# Changes to a minibinder against gamma-glutamylcyclotransferase

The target was a Streptomyces gamma-glutamylcyclotransferase, or possibly one domain of it.

Target sequence: MTDQNAIPRGPDGTPLAFDLDGQAITARAAVELSEDLDRCTMYWTPTTLADGRQVEVRTVFTVFDEEAQKGPVPEGHVPHLYASSVYPPNPDPKCRPLPLDIPGTGEPPVYRLWVYGSLDEAKAGHPEAVEEVISGRARVVD

Its site included a helical face bearing Arg28, Val31, Ser34 and Glu35, strand residues such as Trp44 and Tyr87, and loops around Pro8, Phe64 and Cys95. The binder had 64 residues and met the site with two helices and a short tail.

Starting binder: SREEAIKEAEKMIKEDKKIIDALLEIIEHGGLGPEELMAKEIELFEVLREYQEYLLFVLPPHSR

The two are predicted to dock like this:
Amino acid sequence: MTDQNAIPRGPDGTPLAFDLDGQAITARAAVELSEDLDRCTMYWTPTTLADGRQVEVRTVFTVFDEEAQKGPVPEGHVPHLYASSVYPPNPDPKCRPLPLDIPGTGEPPVYRLWVYGSLDEAKAGHPEAVEEVISGRARVVD
Amino acid sequence: SREEAIKEAEKMIKEDKKIIDALLEIIEHGGLGPEELMAKEIELFEVLREYQEYLLFVLPPHSR
Repeated sequence: MTDQNAIPRGPDGTPLAFDLDGQAITARAAVELSEDLDRCTMYWTPTTLADGRQVEVRTVFTVFDEEAQKGPVPEGHVPHLYASSVYPPNPDPKCRPLPLDIPGTGEPPVYRLWVYGSLDEAKAGHPEAVEEVISGRARVVD
Repeated sequence: SREEAIKEAEKMIKEDKKIIDALLEIIEHGGLGPEELMAKEIELFEVLREYQEYLLFVLPPHSR
């Protein structure tokens, strides 16, 4: 095995895990980074859903390129390593983000509605995600 | 209750960490061929995604 084989790769050879500088990293480094929540939690905003429930929008560095894990990716693919989700008020016995949809689209609910390819995109996208939650354009699915 | 939810999340964190540690051992020392290695790495990342979510849940936002 070469040094390149120490970097986790998907079926088409695309790296699967990255550090905050965008460099491909080993499986052990990915575990260690994922546990470093201070480094991985980019933004968090307490807010209120249109129905009055208190929630928190969190934008996190996910370490992993889920698209590359699932199969081949297009030429020029930029890993989506940042994501925004809506978390329930504490305590919530399910310990998970809330499922979200966009009314009228017919798409099934998802936990990670907003994904970003860079910190700059995540920084710009986080307040937009909050506004979509406040306005009800993105809806928590009960 | 919040205490019950945190205890359940802490249980899941411990269970996931055991799986993560076992997968890392296999990945680093198992002598796997390329396809088996890729499959184990994908398994690791699936567990690690769940693990990170539980870690985020037990740490309140204001503690970050």

All structures and binding outcomes here were computed predictions, never measured in an assay. A script made each candidate from the parent, the best design up to that point.

## 1. E53Q

Binder Glu53, in helix 2, hydrogen-bonded to target Tyr87 and rested against Pro97. With E53Q, the binder ended up with about the same predicted binding as before, and the parent stayed. Gln53 only grazed the target, which suggested that the hydrogen bond was dispensable when a similar polar side chain remained.

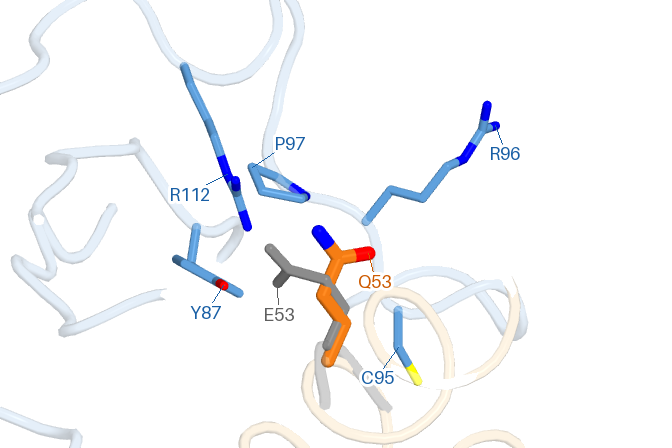
E53Q, with the old side chain gray, the new one orange, and target residues including Tyr87 and Pro97 blue. Each close-up shows one of several predicted models, with close polar atoms joined by dashes; the text follows the consensus of the predictions, so the two can differ.

## 2. F57H

Binder Phe57, late in helix 2, lay against target Asp92 and Cys95. F57H was flagged as probably looser than the parent in the prediction and was dropped. His57 kept target Cys95 but traded Asp92 for Tyr87 and Pro88. A smaller, more polar ring may have covered this loop less well.

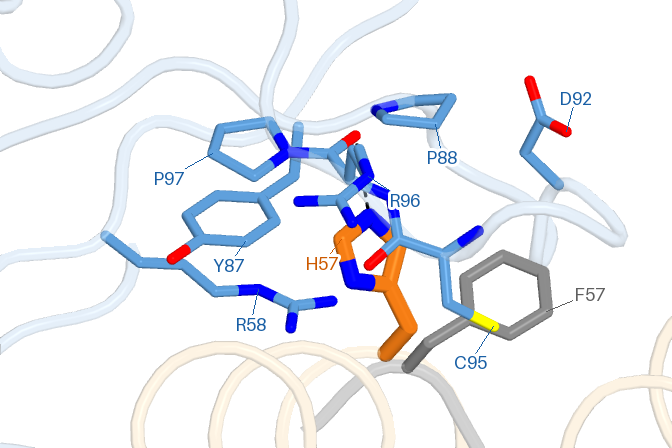
F57H beside target Tyr87, Pro88, Asp92 and Cys95.

## 3. E41Y and R64L

Binder Glu41, in helix 2, touched target Pro8, while the tail's Arg64 touched target Thr41 near the like-charged Arg58. The pair was likely a wash for predicted binding and was not kept. Tyr41 added target Ala27, and Leu64 only brushed target Trp44. Extra packing and relief of repulsion may have been offset by weaker tail contact.

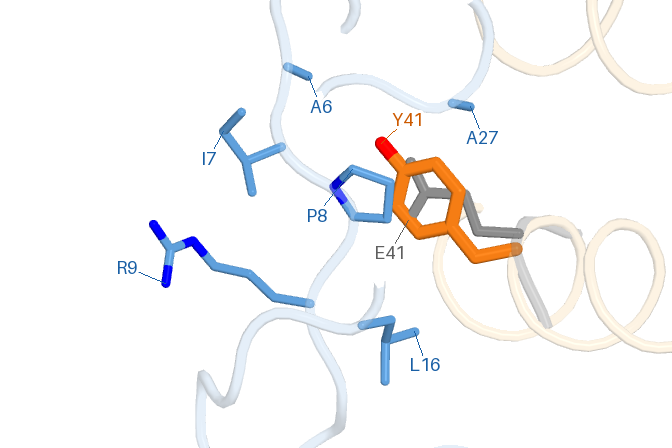
E41Y beside target Pro8 and Ala27.

## 4. L48Q and L55F

In binder helix 2, Leu48 sat against target Val31 and Ser34, and Leu55 against target Glu35 and Leu37. These changes in the binder weakened modelled binding and were discarded. Both positions kept their partners, and Gln48 added a hydrogen bond to target Ser34, although binder Leu44 lost target Ala27. The contacts did not clearly explain the decline.

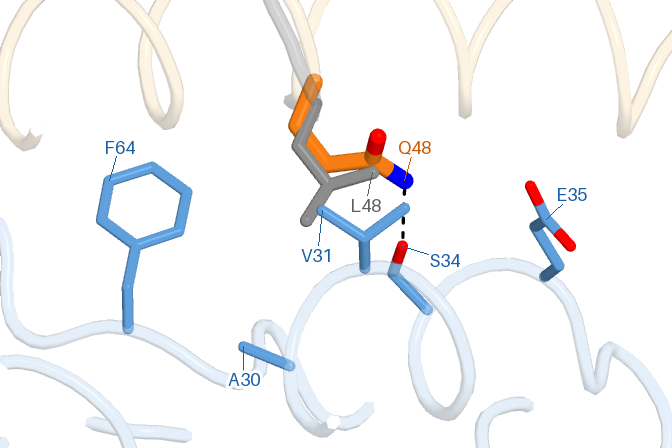
L48Q beside target Val31 and Ser34.

## 5. F45S and R64N

Binder Phe45, in helix 2, nestled among target Pro8, Leu16, Ala17, Phe64 and Gln69, and binder Arg64 touched target Thr41. F45S with R64N left predicted binding essentially unchanged, so the parent stayed.

Ser45 kept target Phe64 and hydrogen-bonded to Gln69, while Asn64 skimmed target Trp44. New polar links, from binder Glu41 to the target's Arg9 backbone and from binder Glu50 to target Arg96, may have compensated for the missing ring.

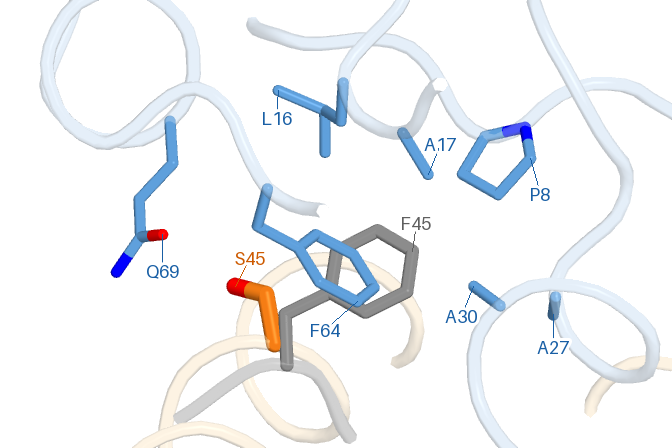
F45S among target Pro8, Leu16, Phe64 and Gln69.

## 6. Q52R

Binder Gln52, in helix 2, hydrogen-bonded to the backbone of target Ser34. As for Q52R, the binder ended up with better predicted binding, and this candidate became the parent.

Arg52 kept that bond, added others to the target backbone at Phe61 and Thr62, and lay against target Ser34 and Cys40. Arginine is long and carries several hydrogen-bond donors, which probably let it bridge backbone carbonyls beyond glutamine's reach.

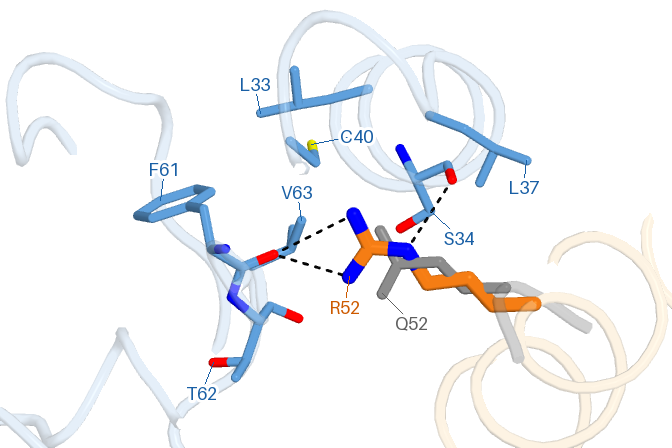
Q52R among target Ser34, Cys40, Phe61 and Thr62.

## 7. K17E and F45L

Binder Lys17, in helix 1, formed a salt bridge with target Glu35, and binder Phe45 touched target Pro8, Leu16, Ala17 and Phe64. The prediction flagged this pair as probably far looser than the parent, and it was dropped.

Glu17 had no lasting contact, while Leu45 touched target Leu16, Phe64 and Gln69. The parent's salt bridge from binder Arg64 to target Asp38 also disappeared. Reversing the charge facing target Glu35 was a plausible cause, but the changes were not separated.

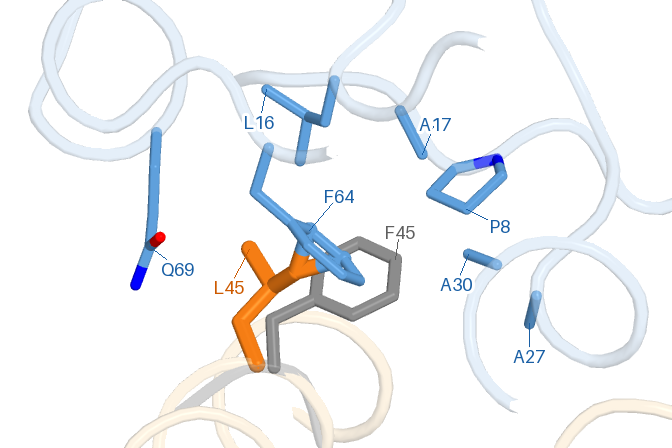
F45L among target Pro8, Leu16, Phe64 and Gln69.

## 8. M38H and Y54W

In binder helix 2, Met38 lay on target Gly10 and Pro11, and Tyr54 on target Cys95. These changes in the binder left modelled binding about as it was and were not kept. His38 hydrogen-bonded to the target's Arg9 backbone, and Trp54 spread across target Pro93, Lys94 and Cys95. The new loop contacts may simply have balanced those given up.

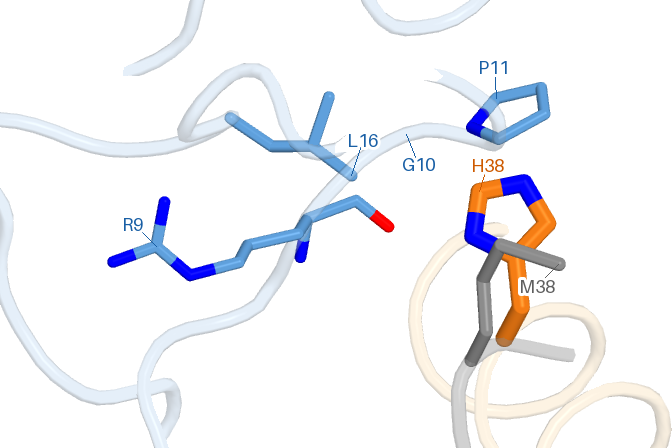
M38H beside target Arg9, Gly10 and Pro11.

## 9. L24E

Binder Leu24, in helix 1, covered target Ala27, Arg28 and Val31. L24E greatly weakened predicted binding and was discarded. Glu24 retained only target Val31 and formed no salt bridge with Arg28. This patch probably needed a nonpolar partner, since a carboxylate is costly to remove from water.

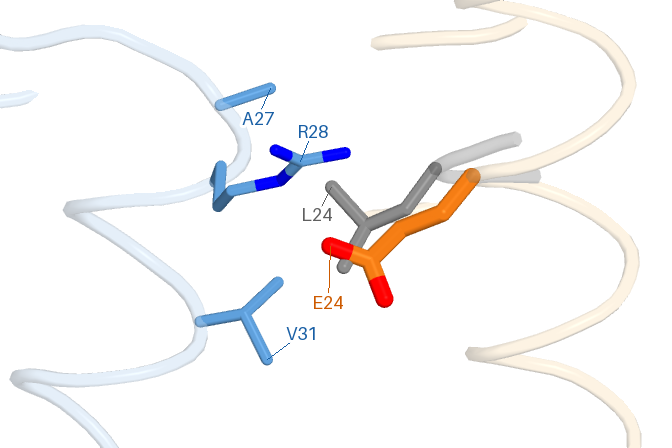
L24E facing target Ala27, Arg28 and Val31.

## 10. F45V and P61L

Binder Phe45 contacted target Pro8, Leu16, Ala17 and Phe64, and the tail's Pro61 met target Thr41. The pair was likely a setback for computed binding, so the parent stayed. Val45 reached only target Phe64 and Gln69, Leu61 moved to target Glu56, and the tail's salt bridge was lost. Either reduced packing or a rearranged tail could have been responsible.

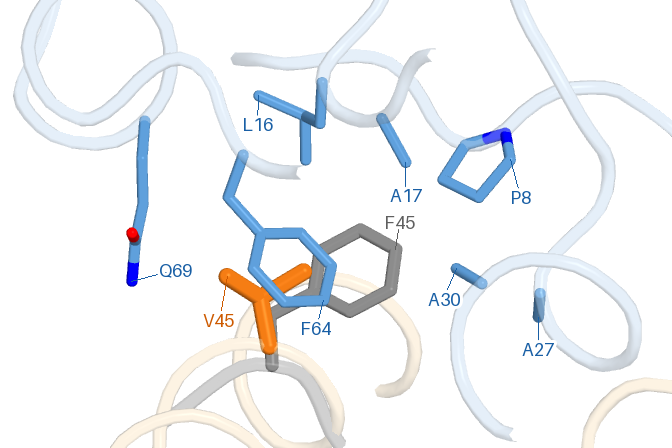
F45V among target Pro8, Leu16, Phe64 and Gln69.

## 11. E53L

Binder Glu53 still hydrogen-bonded to target Tyr87 and touched Pro97. With E53L, the binder ended up with worse predicted binding, and the change was dropped. Leu53 made only glancing contact with target Cys95, Arg96 and Pro97, the binder shifted on the target, and the tail's salt bridge broke. Because glutamine had been tolerated, polarity seemed to matter more here than the particular hydrogen bond.

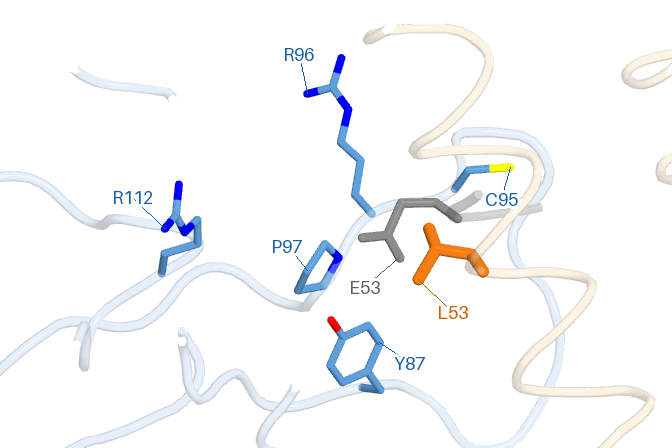
E53L beside target Tyr87, Cys95, Arg96 and Pro97.

## 12. Y51N

Binder Tyr51, in helix 2, both leaned on and hydrogen-bonded to target Glu35. Y51N was flagged as probably looser than the parent in the prediction and was not kept. Asn51 scarcely reached that glutamate, binder Leu48 lost target Ser34, and the tail's salt bridge disappeared. Asparagine was probably too short to supply tyrosine's packing and hydrogen bond.

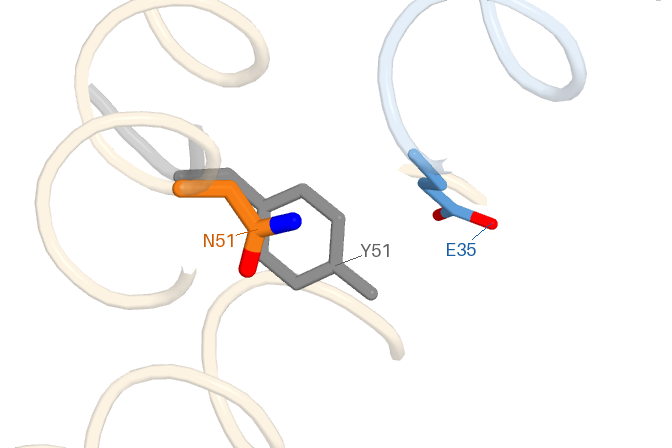
Y51N facing target Glu35.

## 13. L55G

Binder Leu55 rested on target Glu35 and Leu37. L55G in the binder left modelled binding roughly as it was, and the parent stayed. Gly55 hardly met the target and binder Tyr51 lost its hydrogen bond, but binder Arg52 gained contact with target Leu37. The leucine's contribution therefore appeared small or replaceable.

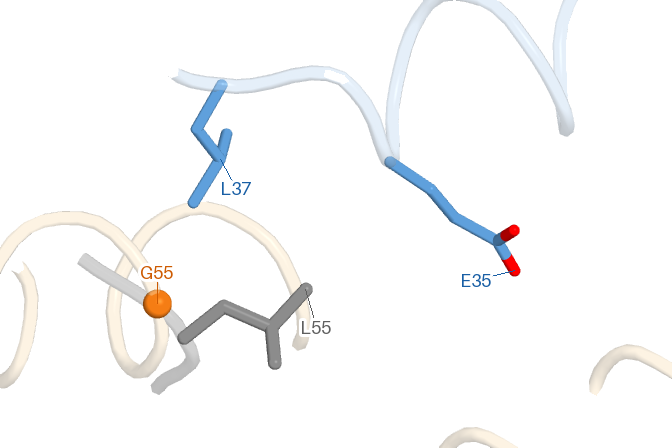
L55G beside target Glu35 and Leu37.

## 14. L56Y and L59Y

Binder Leu56, late in helix 2, sat against target Leu37, which the tail's Leu59 only brushed. Together, L56Y and L59Y strengthened predicted binding, and both were carried into the new parent.

Tyr56 kept target Leu37, reached Trp44 and hydrogen-bonded to Thr41, while Tyr59 remained peripheral. Binder Glu53 also gained packing against target Tyr87 and Cys95. A ring tipped with a hydroxyl plausibly suited the mixed surface facing position 56, although neither change was tried alone.

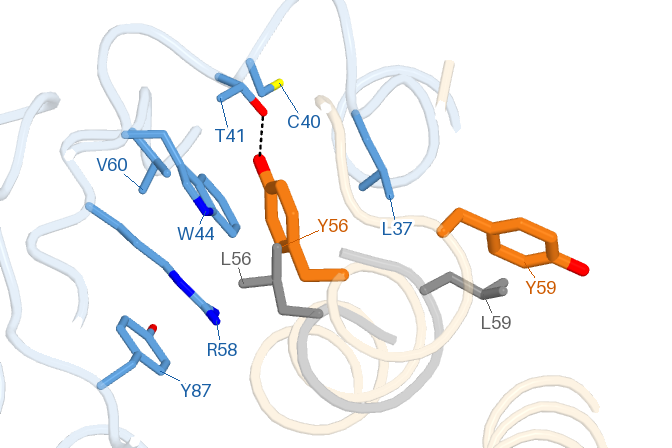
L56Y and L59Y with target Leu37, Thr41 and Trp44.

## 15. E50D

Binder Glu50, in helix 2, had no consistent partner on the target. E50D was likely a wash for computed binding and was not kept. Asp50 formed a salt bridge with target Arg96, but the attraction may have done little more than repay the cost of displacing water.

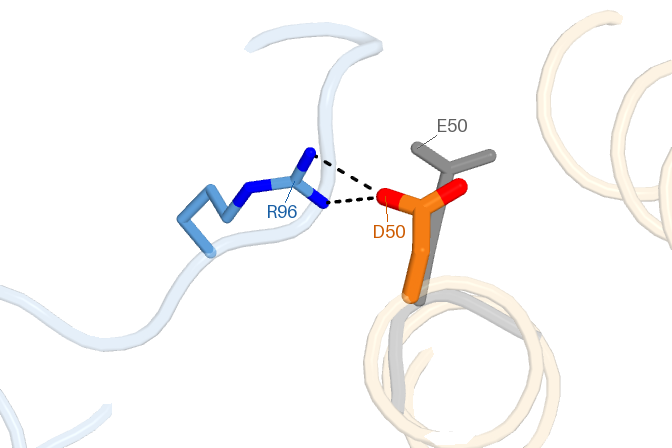
E50D beside target Arg96.

## 16. F45L and E53K

Binder Phe45 touched target Pro8, Leu16 and Phe64, while binder Glu53 hydrogen-bonded to target Tyr87 and touched Cys95. The pair weakened predicted binding and was discarded. Leu45 exchanged target Pro8 for Gln69. Lys53 lost target Tyr87 and brought a positive charge close to Arg96. Repulsion was a plausible cause, though the change at 45 may have contributed.

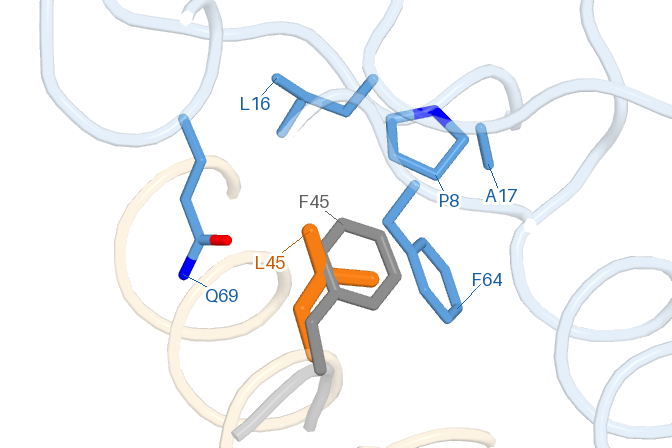
F45L among target Pro8, Leu16, Phe64 and Gln69.

## 17. F45W and L48R

Binder Phe45 lay against target Pro8, Leu16 and Phe64, and binder Leu48 against target Val31, Ser34 and Phe64. With both changes, the binder ended up with about the same predicted binding, so the parent stayed.

Trp45 touched target Pro8, Ala27, Ala30 and Phe64, and Arg48 hydrogen-bonded to target Ser34 and the Thr62 backbone. Binder Met38 and Ile42 lost contacts, which may have cancelled those gains.

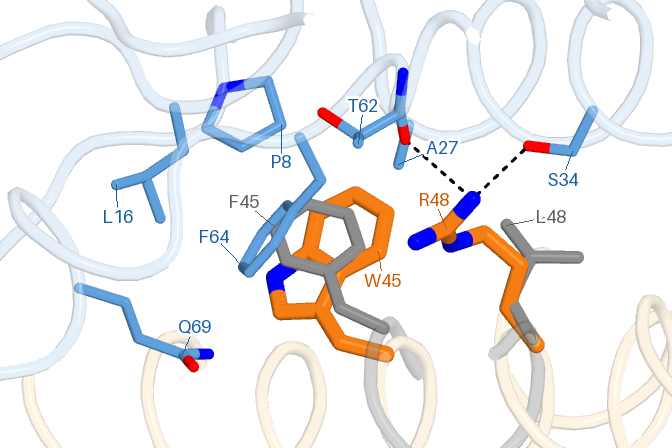
F45W and L48R among target Pro8, Ala27, Ser34, Thr62 and Phe64.

## The resulting design and the target's preferences

The best design carried Q52R, L56Y and L59Y. It was predicted to bind far better than the start, with a confidently modelled interface.

Final binder: SREEAIKEAEKMIKEDKKIIDALLEIIEHGGLGPEELMAKEIELFEVLREYREYLYFVYPPHSR

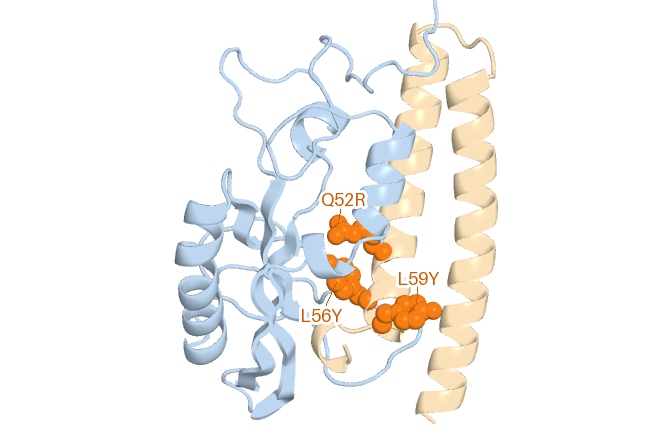
The whole final complex, with the target pale blue, the binder pale orange and the side chains that differ from the start as orange spheres.

The predictions favored a nonpolar side chain at binder position 24, against target Ala27, Arg28 and Val31, and arginine at 52 to reach the target backbone. They preferred tyrosine at binder position 51 beside target Glu35, phenylalanine at 57 on the target's Cys95 loop, and glutamate or glutamine at 53. Tyrosines at 56 and 59 were favored as a pair, with the new contacts at 56. Evidence for binder Lys17 and Phe45 came only from paired changes: candidates with serine or tryptophan at 45 held level, while those with leucine or valine fell back.

In the binder, the predictions disfavored glutamate at 24 most clearly, along with asparagine at 51, leucine at 53 and histidine at 57. Less certainly, they argued against placing like charges beside target Glu35 or Arg96. Added contacts alone often brought no predicted gain, and both advances came with larger side chains that kept an existing contact while reaching new packing and hydrogen-bond partners.